# Side-chain swaps in a minibinder against a Corallococcus FHA domain-containing protein

This site on an FHA domain-containing protein from Corallococcus posed a mixed chemical problem. An exposed strand offered backbone hydrogen bonds amid aromatic and aliphatic side chains, while the neighboring helical surface carried positively charged arginines and lysine.

Target sequence: MESRSSSVHTGSLPRESVRDVLQSLRPGVKACFEKAAARYPGPQKVTVAFTLQGQGTSGFIEDEEIIDSSIPDPWFQACFVEVLHSATFSAPSGGTVRITYPFVYQPNPDAGT

Starting 68-residue minibinder: SKALEALAEELLRIAEKYGVPVEVDIERDSEFDGTLLSVFTDEEDYNGENFEKAYAEYKEKLREFVRQ

Modelled complex:
């Protein structure tokens, strides 16, 4: 192991475990997009990234960030971060895990009132 | 949405090009005024050169999609 090595993410989680948790966040994510829809009509994208570190049997989020967003407002980014922190992950094995997860939102063109 | 389905196919094609396994989900909710697409990839691929290349192309496709 090199002493100058940058932090590396050597852990592992079952793909289904990560997917299930992120899918459970969809209602919160949809609410964030819906609140922004009046100001930002049309399609939007947000990519989140975060690190999972294990504590016992649970994984908790570190270093979360919005790395790519078509909506610049800080309240919107805070909305996404709050949704992420509502999640409970399983502890990764073998170290930490970095997740990058893109969301794309397309408003319903018939949405009116 | 046909546009989201086309985007999903492009993302899957990029993933196959670089050998990165991904899952793409499209969800429509009757109470949500829109459609959400989400992309999941294997966490081991986040540290790989192939993921970096695939994600760079993902970003460009996503940017083009939103600009329409």
């Amino acid at each position: 192991m090199e002493s100058r090595s940058s932090s590396v993410h050597t852990g592992s989680l079952p793909r289904e475990s990560v997917r299930d948790v992120l899918q459970s966040l969809r209602p919160g994510v949809k609410a964030c997009f819906e609140k922004a829809a009046a100001r930002y009509p049309g399609p939007q994208k947000v990519t989140v990234a975060f690190t999972l570190q294990g504590q016992g049997t649970s994984g908790f989020i570190e270093d979360e960030e919005i790395i790519d967003s078509s909506i610049p407002d800080p309240w919107f980014q805070a909305c996404f971060v709050e949704v992420l922190h509502s999640a409970t992950f399983s502890a990764p094995s073998g170290g930490t895990v970095r997740i990058t997860y893109p969301f794309v939102y397309q408003p319903n063109p018939d949405a009116g009132t | 949405s046909k546009a989201l389905e086309a985007l999903a196919e492009e993302l899957l094609r990029i993933a196959e090009k670089y050998g990165v396994p991904v899952e793409v989900d499209i969800e429509r909710d009757s109470e949500f005024d829109g459609t959400l697409l989400s992309v999941f990839t294997d966490e081991e691929d986040y540290n790989g050169e192939n993921f970096e290349k695939a994600y760079a192309e993902y970003k460009e496709k996503l940017r083009e999609f939103v600009r329409q």

All structures and binding outcomes here were computed, and none was measured.

The binder's second strand initially paired with the target's Pro102 to Gln106 stretch. Its first strand faced the basic surface, and its second helix lay across target Pro43, Lys45 and Thr100. Each variant was made from the best design at that point, called the parent sequence.

## 1. L7S and F32N

The predicted outcome for L7S with F32N, compared with the parent sequence, was a loss. Binder Leu7, in the first helix, had rested against target Val104, and loop residue Phe32 against target Lys30 and Tyr105. The variant could not be placed reliably. Both swaps removed nonpolar surface, so either could have been responsible.

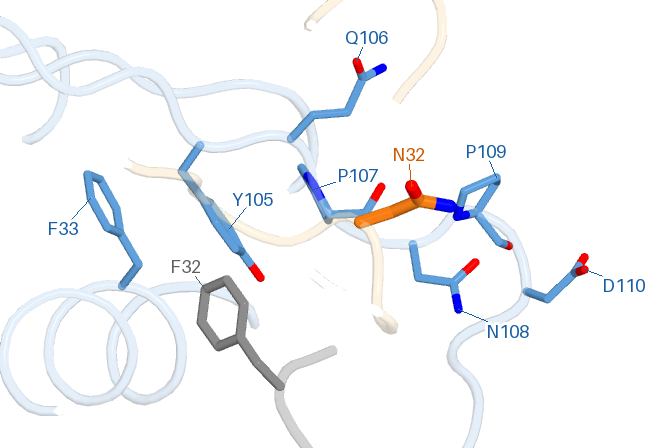
F32N laid onto the parent pose near target Tyr105 and Asn108, with the old side chain gray, the new one orange and target residues blue. Throughout, dashed lines are the polar contacts of just the one model drawn; some don't hold up in repeat predictions, and the text doesn't count them.

## 2. L36V

L36V was likely a setback for predicted binding. Binder Leu36, on the second strand, had nestled among target Arg26, Val29, Lys30, Phe33, Phe103 and Tyr105. No dependable pose emerged, but valine, shorter and branched closer to the backbone, probably underfilled this pocket.

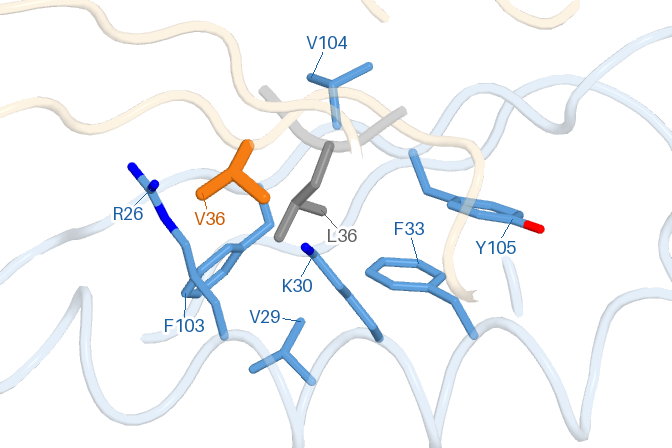
L36V laid onto the parent pose among target Val29, Phe33, Phe103 and Tyr105.

## 3. E23D

Per the model, binding after E23D moved neither up nor down. Binder Glu23, on the first strand, had formed salt bridges with target Arg15 and Arg19. The shorter aspartate reached only Arg19, while the backbone of binder Pro21 picked up Arg15. The lost bridge therefore seemed dispensable, and the parent sequence was kept.

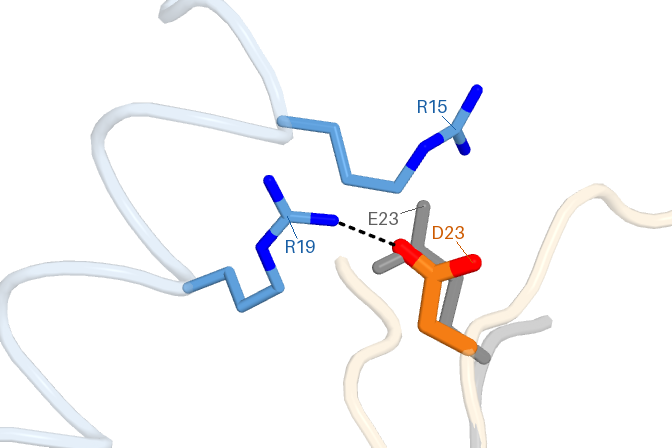
E23D beside target Arg15 and Arg19.

## 4. L36Y and R63K

Versus the parent sequence, L36Y with R63K was predicted to bind worse. Binder Leu36 had filled the pocket by target Phe33 and Phe103, whereas Arg63, in the binder's second helix, only grazed target Lys45. The variant's placement was uncertain. A bulky, polar-tipped tyrosine seemed a likelier cause than the charge-preserving lysine.

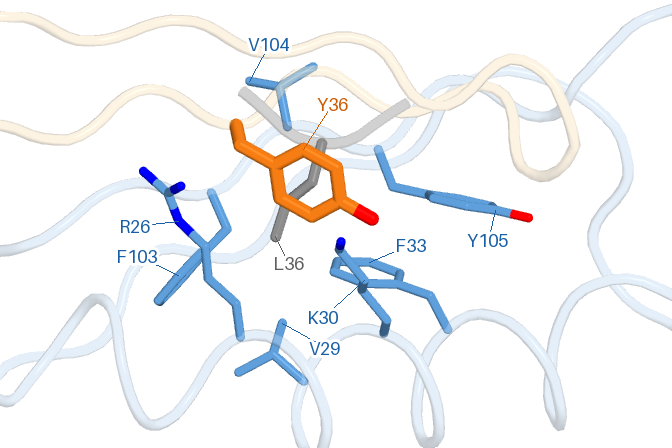
L36Y laid onto the parent pose near target Phe33, Phe103 and Tyr105.

## 5. T41F

Per the model, T41F boosted affinity greatly. Binder Thr41, on the second strand, had made no lasting target contact, but phenylalanine settled against target Pro102. Aromatic faces pair well with proline rings, and burying this one probably explained the gain. Elsewhere, a salt bridge formed between binder Asp33 and target Lys30, while that between binder Glu27 and target Arg26 disappeared. This variant became the parent sequence.

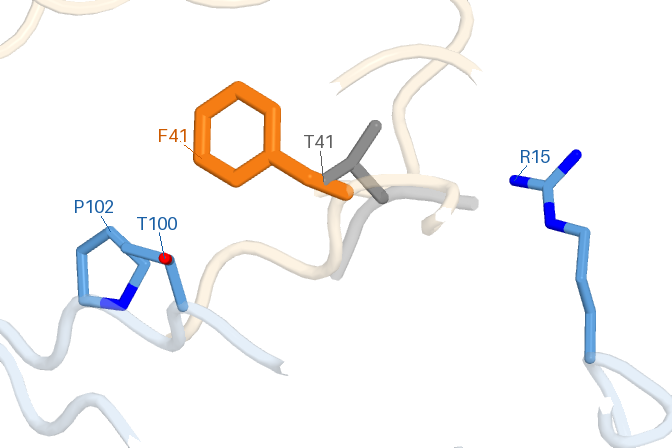
T41F near target Arg15, Thr100 and Pro102.

## 6. E31D and L62N

E31D with L62N gave a far looser predicted binder than the parent sequence. Binder Glu31 had hydrogen-bonded to target Asn108 through its loop backbone, and second-helix Leu62 had covered target Val104. No trustworthy pose remained. Because aspartate preserved both charge and backbone, the polar asparagine at a nonpolar contact was the stronger suspect.

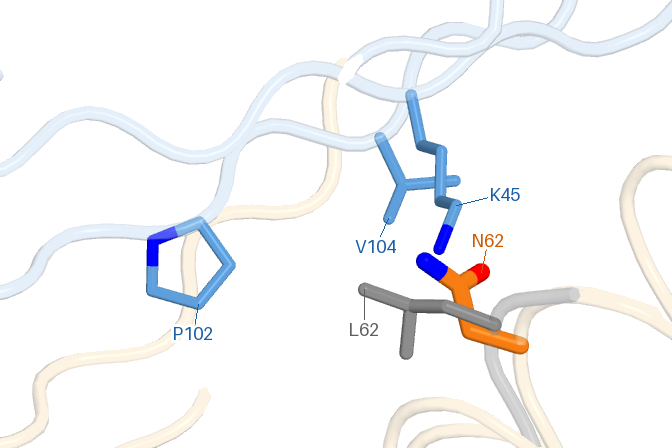
L62N near target Lys45, Pro102 and Val104.

## 7. L37Y and V66L

The computed outcome for L37Y with V66L was a large loss. Binder Leu37 had met target Val104 through both strand pairing and side-chain packing, while Val66, near the second helix's end, lay against target Pro43, Gln44 and Lys45. Either larger replacement may have crowded its site, though no reliable structure showed how.

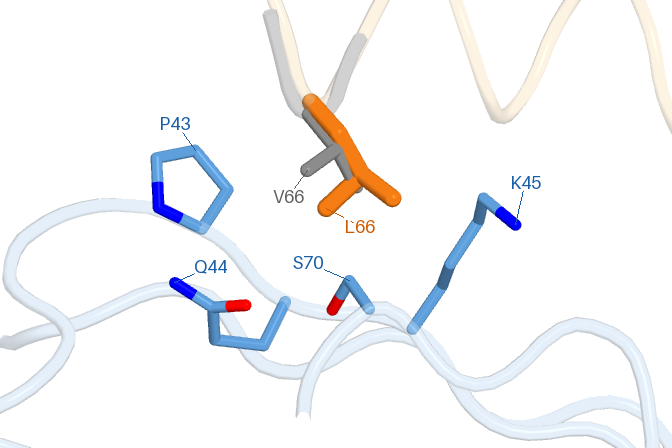
V66L laid onto the parent pose near target Pro43, Gln44 and Lys45.

## 8. F40L and Y58L

F40L with Y58L was likely an improvement in modelled binding. On the binder's second strand, Phe40 had touched target Arg15 and Val18; leucine kept those and added Arg19 and Tyr101. In the second helix, binder Tyr58 had lacked a consistent partner, whereas leucine reached target Pro102. The smaller aliphatic side chains may have fitted more snugly, though their contributions were not separated. Both were carried forward.

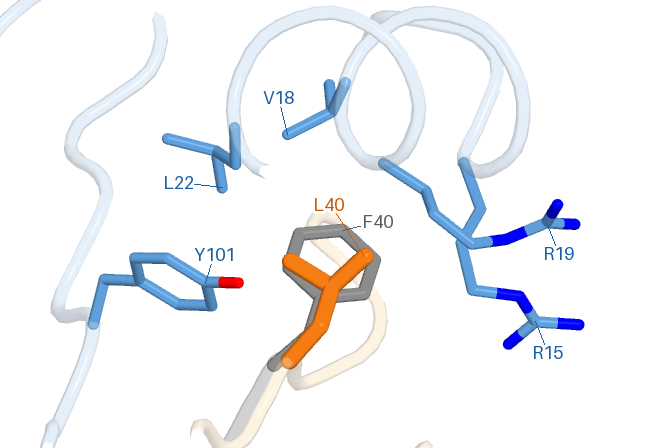
F40L among target Arg15, Val18, Arg19 and Tyr101.

## 9. L36Y and Y46W

Per the model, binding after L36Y with Y46W moved sharply downward. Binder Tyr36 touched target Lys30, Phe103 and Tyr105 but gave up leucine's contacts with Arg26, Val29 and Phe33, suggesting that the ring could not seat in the pocket. In a binder loop, Trp46 also lost the contact that tyrosine had made with target Ile99.

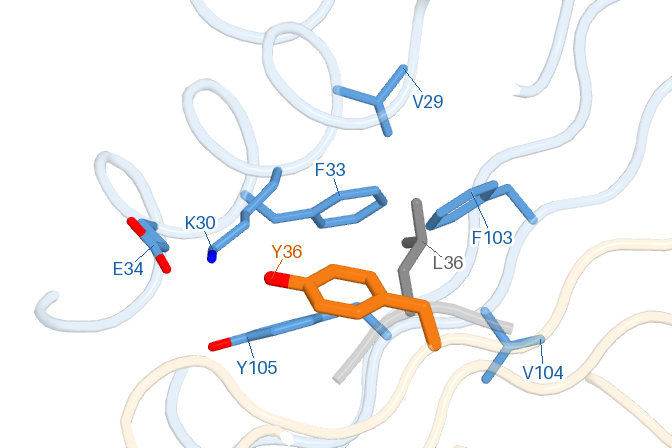
L36Y near target Lys30, Phe33, Phe103 and Tyr105.

## 10. L7K and L36K

Versus the parent sequence, L7K with L36K was predicted to bind far worse. Binder Leu7 had leaned on target Val104, and binder Leu36 had occupied the aromatic-lined pocket. The variant found no convincing placement. Burying lysine strips water from a charged group, a cost that probably mattered most in the pocket.

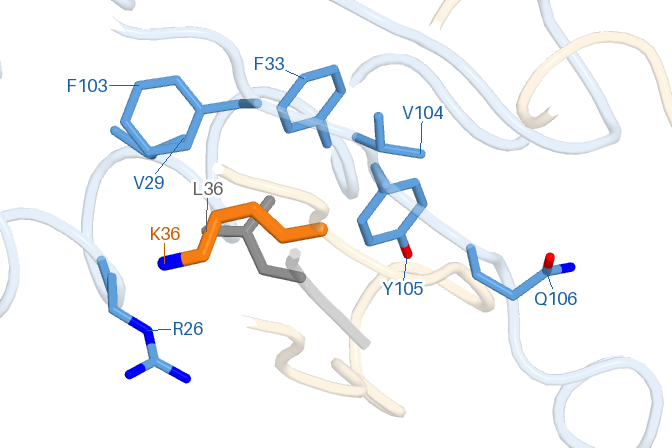
L36K laid onto the parent pose among target Val29, Phe33, Phe103 and Tyr105.

## 11. V39F and D42Q

Per the model, V39F with D42Q probably left affinity unchanged. Binder Phe39 preserved valine's strand pairing and packing with target Pro102. In the following loop, binder Asp42 had formed a salt bridge with target Arg15; glutamine instead hydrogen-bonded to the target's Leu13 backbone and touched Val97 and Ile99. Binder Ser38 meanwhile lost target Tyr101. These exchanges may have balanced, and neither swap was kept.

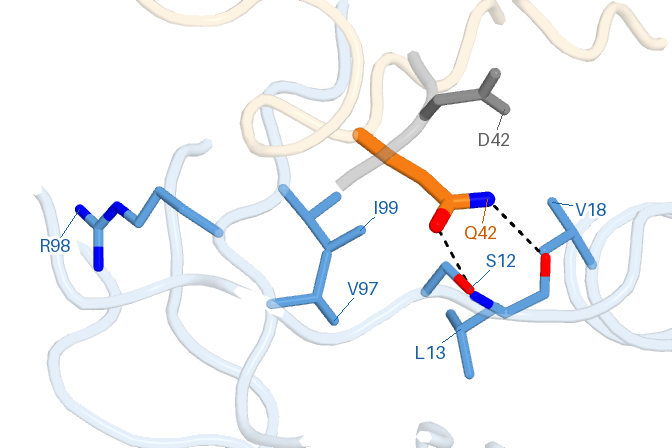
D42Q near target Leu13, Val97 and Ile99, with the old binder laid onto the new pose.

## 12. I26E and L37W

I26E with L37W produced a much looser predicted binder, with no well-defined pose. Binder Ile26, on the first strand, had no regular target partner, so a charge there may have disturbed the binder's own fold. Alternatively, tryptophan may have been too large where binder Leu37 had paired with target Val104.

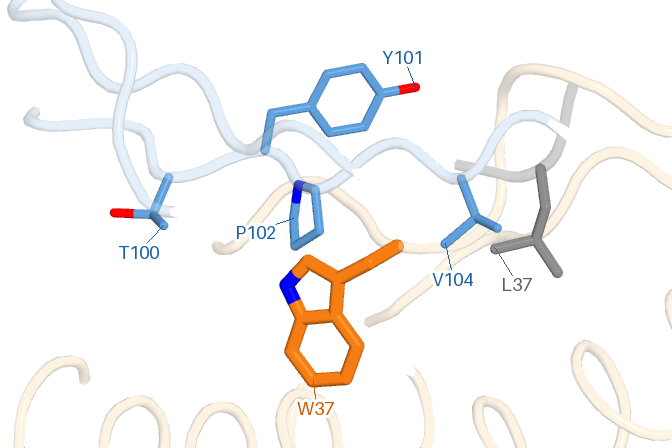
L37W laid onto the parent pose near target Pro102 and Val104.

## 13. F32E and R63K

The predicted outcome for F32E with R63K was a wash. Binder Phe32 no longer had a stable target contact, and glutamate merely brushed target Asn108 and Ala111. Binder Lys63, like arginine, skimmed target Lys45. Both positions appeared peripheral, which pointed further toward L36Y as the problem in variant 4. The parent sequence stayed.

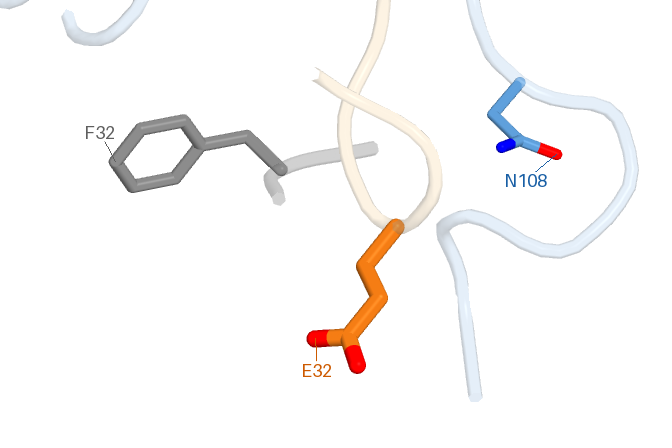
F32E near target Asn108, with the old binder laid onto the new pose.

## 14. I26R and V66I

I26R with V66I was likely a major setback for computed binding. Binder Ile66 retained valine's contacts with target Pro43, Gln44 and Lys45, and binder position 26 still had no steady partner. Those contacts did not explain the drop, although binder Ser30 and Gly34 lost hydrogen bonds to target Lys30, hinting at an indirect shift.

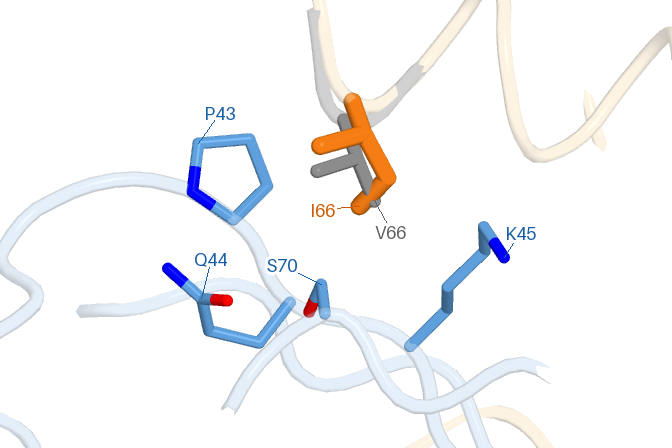
V66I beside target Pro43, Gln44 and Lys45.

## 15. I26R and R63T

Per the model, binding after I26R with R63T moved steeply downward. The binder's new Arg26 just reached the target's Arg26, and binder Thr63 kept a marginal contact with target Lys45. Binder Gly34 again lost its bond to target Lys30. Its recurrence made I26R the suspect, perhaps through poorer internal packing or charge repulsion, though it was never tested alone.

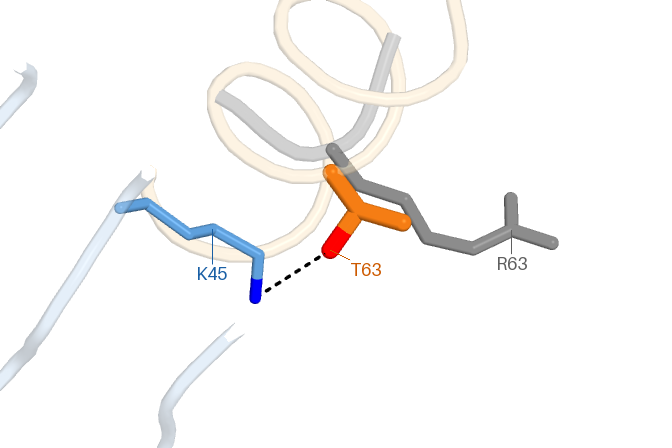
R63T beside target Lys45.

## 16. E23R and E43M

Versus the parent sequence, E23R with E43M was predicted to bind better. Binder Arg23 gave up glutamate's salt bridges with target Arg15 and Arg19 and put a like charge near Arg19. In the loop, binder Glu43 had hydrogen-bonded to target Ser12 and Leu13, whereas methionine only grazed Arg15. These changes did not explain the gain, though new packing of binder Leu40 against target Leu22 may have helped. Both swaps entered the parent sequence.

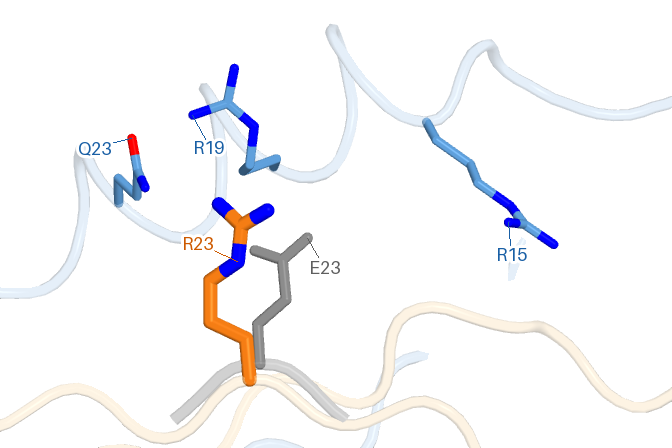
E23R near target Arg15, Arg19 and Gln23.

## 17. L7E and R23L

Per the model, L7E with R23L probably lowered affinity severely. Binder Leu7 had by now only a light touch on target Val104, and binder Arg23 sat near target Arg19. The variant's pose was unresolved. Every polar or charged replacement of Leu7 had accompanied a loss, suggesting a role in the binder's core, but each came with another swap.

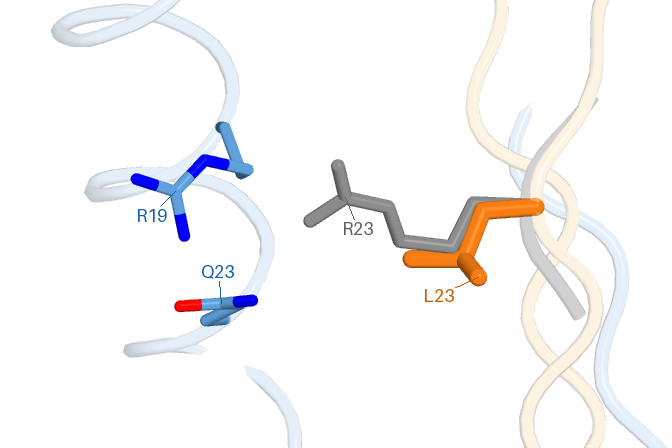
R23L laid onto the parent pose near target Arg19 and Gln23.

## 18. F51R and V66L

F51R with V66L yielded a far looser predicted binder than the parent sequence. In the binder's second helix, Phe51 had covered target Thr100, and Val66 had met target Pro43, Gln44 and Lys45. No secure pose was found. Arginine may have spoiled nonpolar packing, while leucine, also present in variant 7, may have fitted poorly.

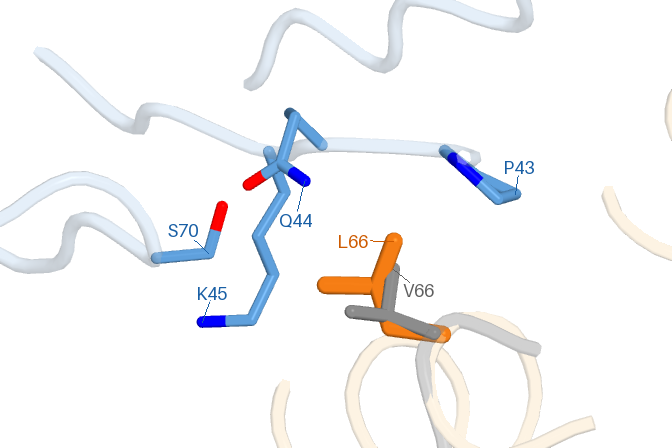
V66L near target Pro43, Gln44 and Lys45.

## The resulting design

Variant 16 was the overall best, carrying E23R, F40L, T41F, E43M and Y58L. It was predicted to bind far better than the starting design, with a confidently modelled interface.

Final sequence: SKALEALAEELLRIAEKYGVPVRVDIERDSEFDGTLLSVLFDMEDYNGENFEKAYAELKEKLREFVRQ

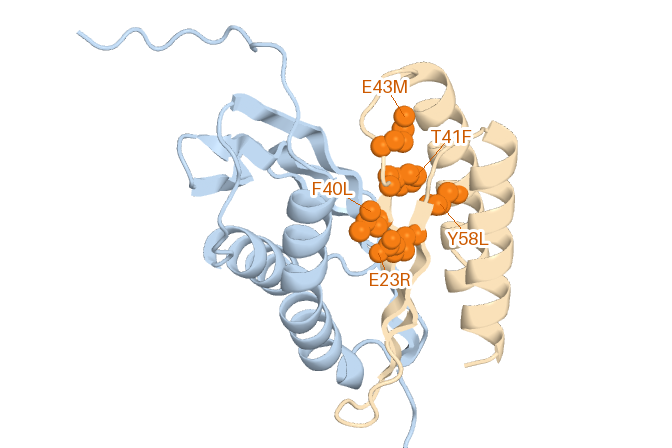
The final complex, with the target pale blue, the binder pale orange and side chains differing from the start as orange spheres.

## What this target wanted from a binder

The predictions favored a paired strand surrounded by well-fitted nonpolar side chains. The backbones of binder Thr35, Leu37 and Val39 bonded to target Gln106, Val104 and Pro102. Leucine suited binder position 36, in the pocket lined by target Val29, Phe33, Phe103 and Tyr105. An aromatic ring at binder position 41, against target Pro102, gave the clearest gain, and leucines at 40 and 58 helped as a pair. Binder Phe51, Leu62 and Val66 supplied nonpolar cover from the second helix.

The predictions disfavored smaller, aromatic or charged replacements for binder Leu36. On the weaker evidence of paired swaps, they also argued against polar or charged residues at binder positions 7, 26, 51 and 62, large rings at 37, and enlarging Val66. Binder positions 32 and 63 tolerated some change, and salt bridges from position 23 were dispensable. Despite the target's basic surface, the predictions favored close nonpolar fit more consistently than charge matching.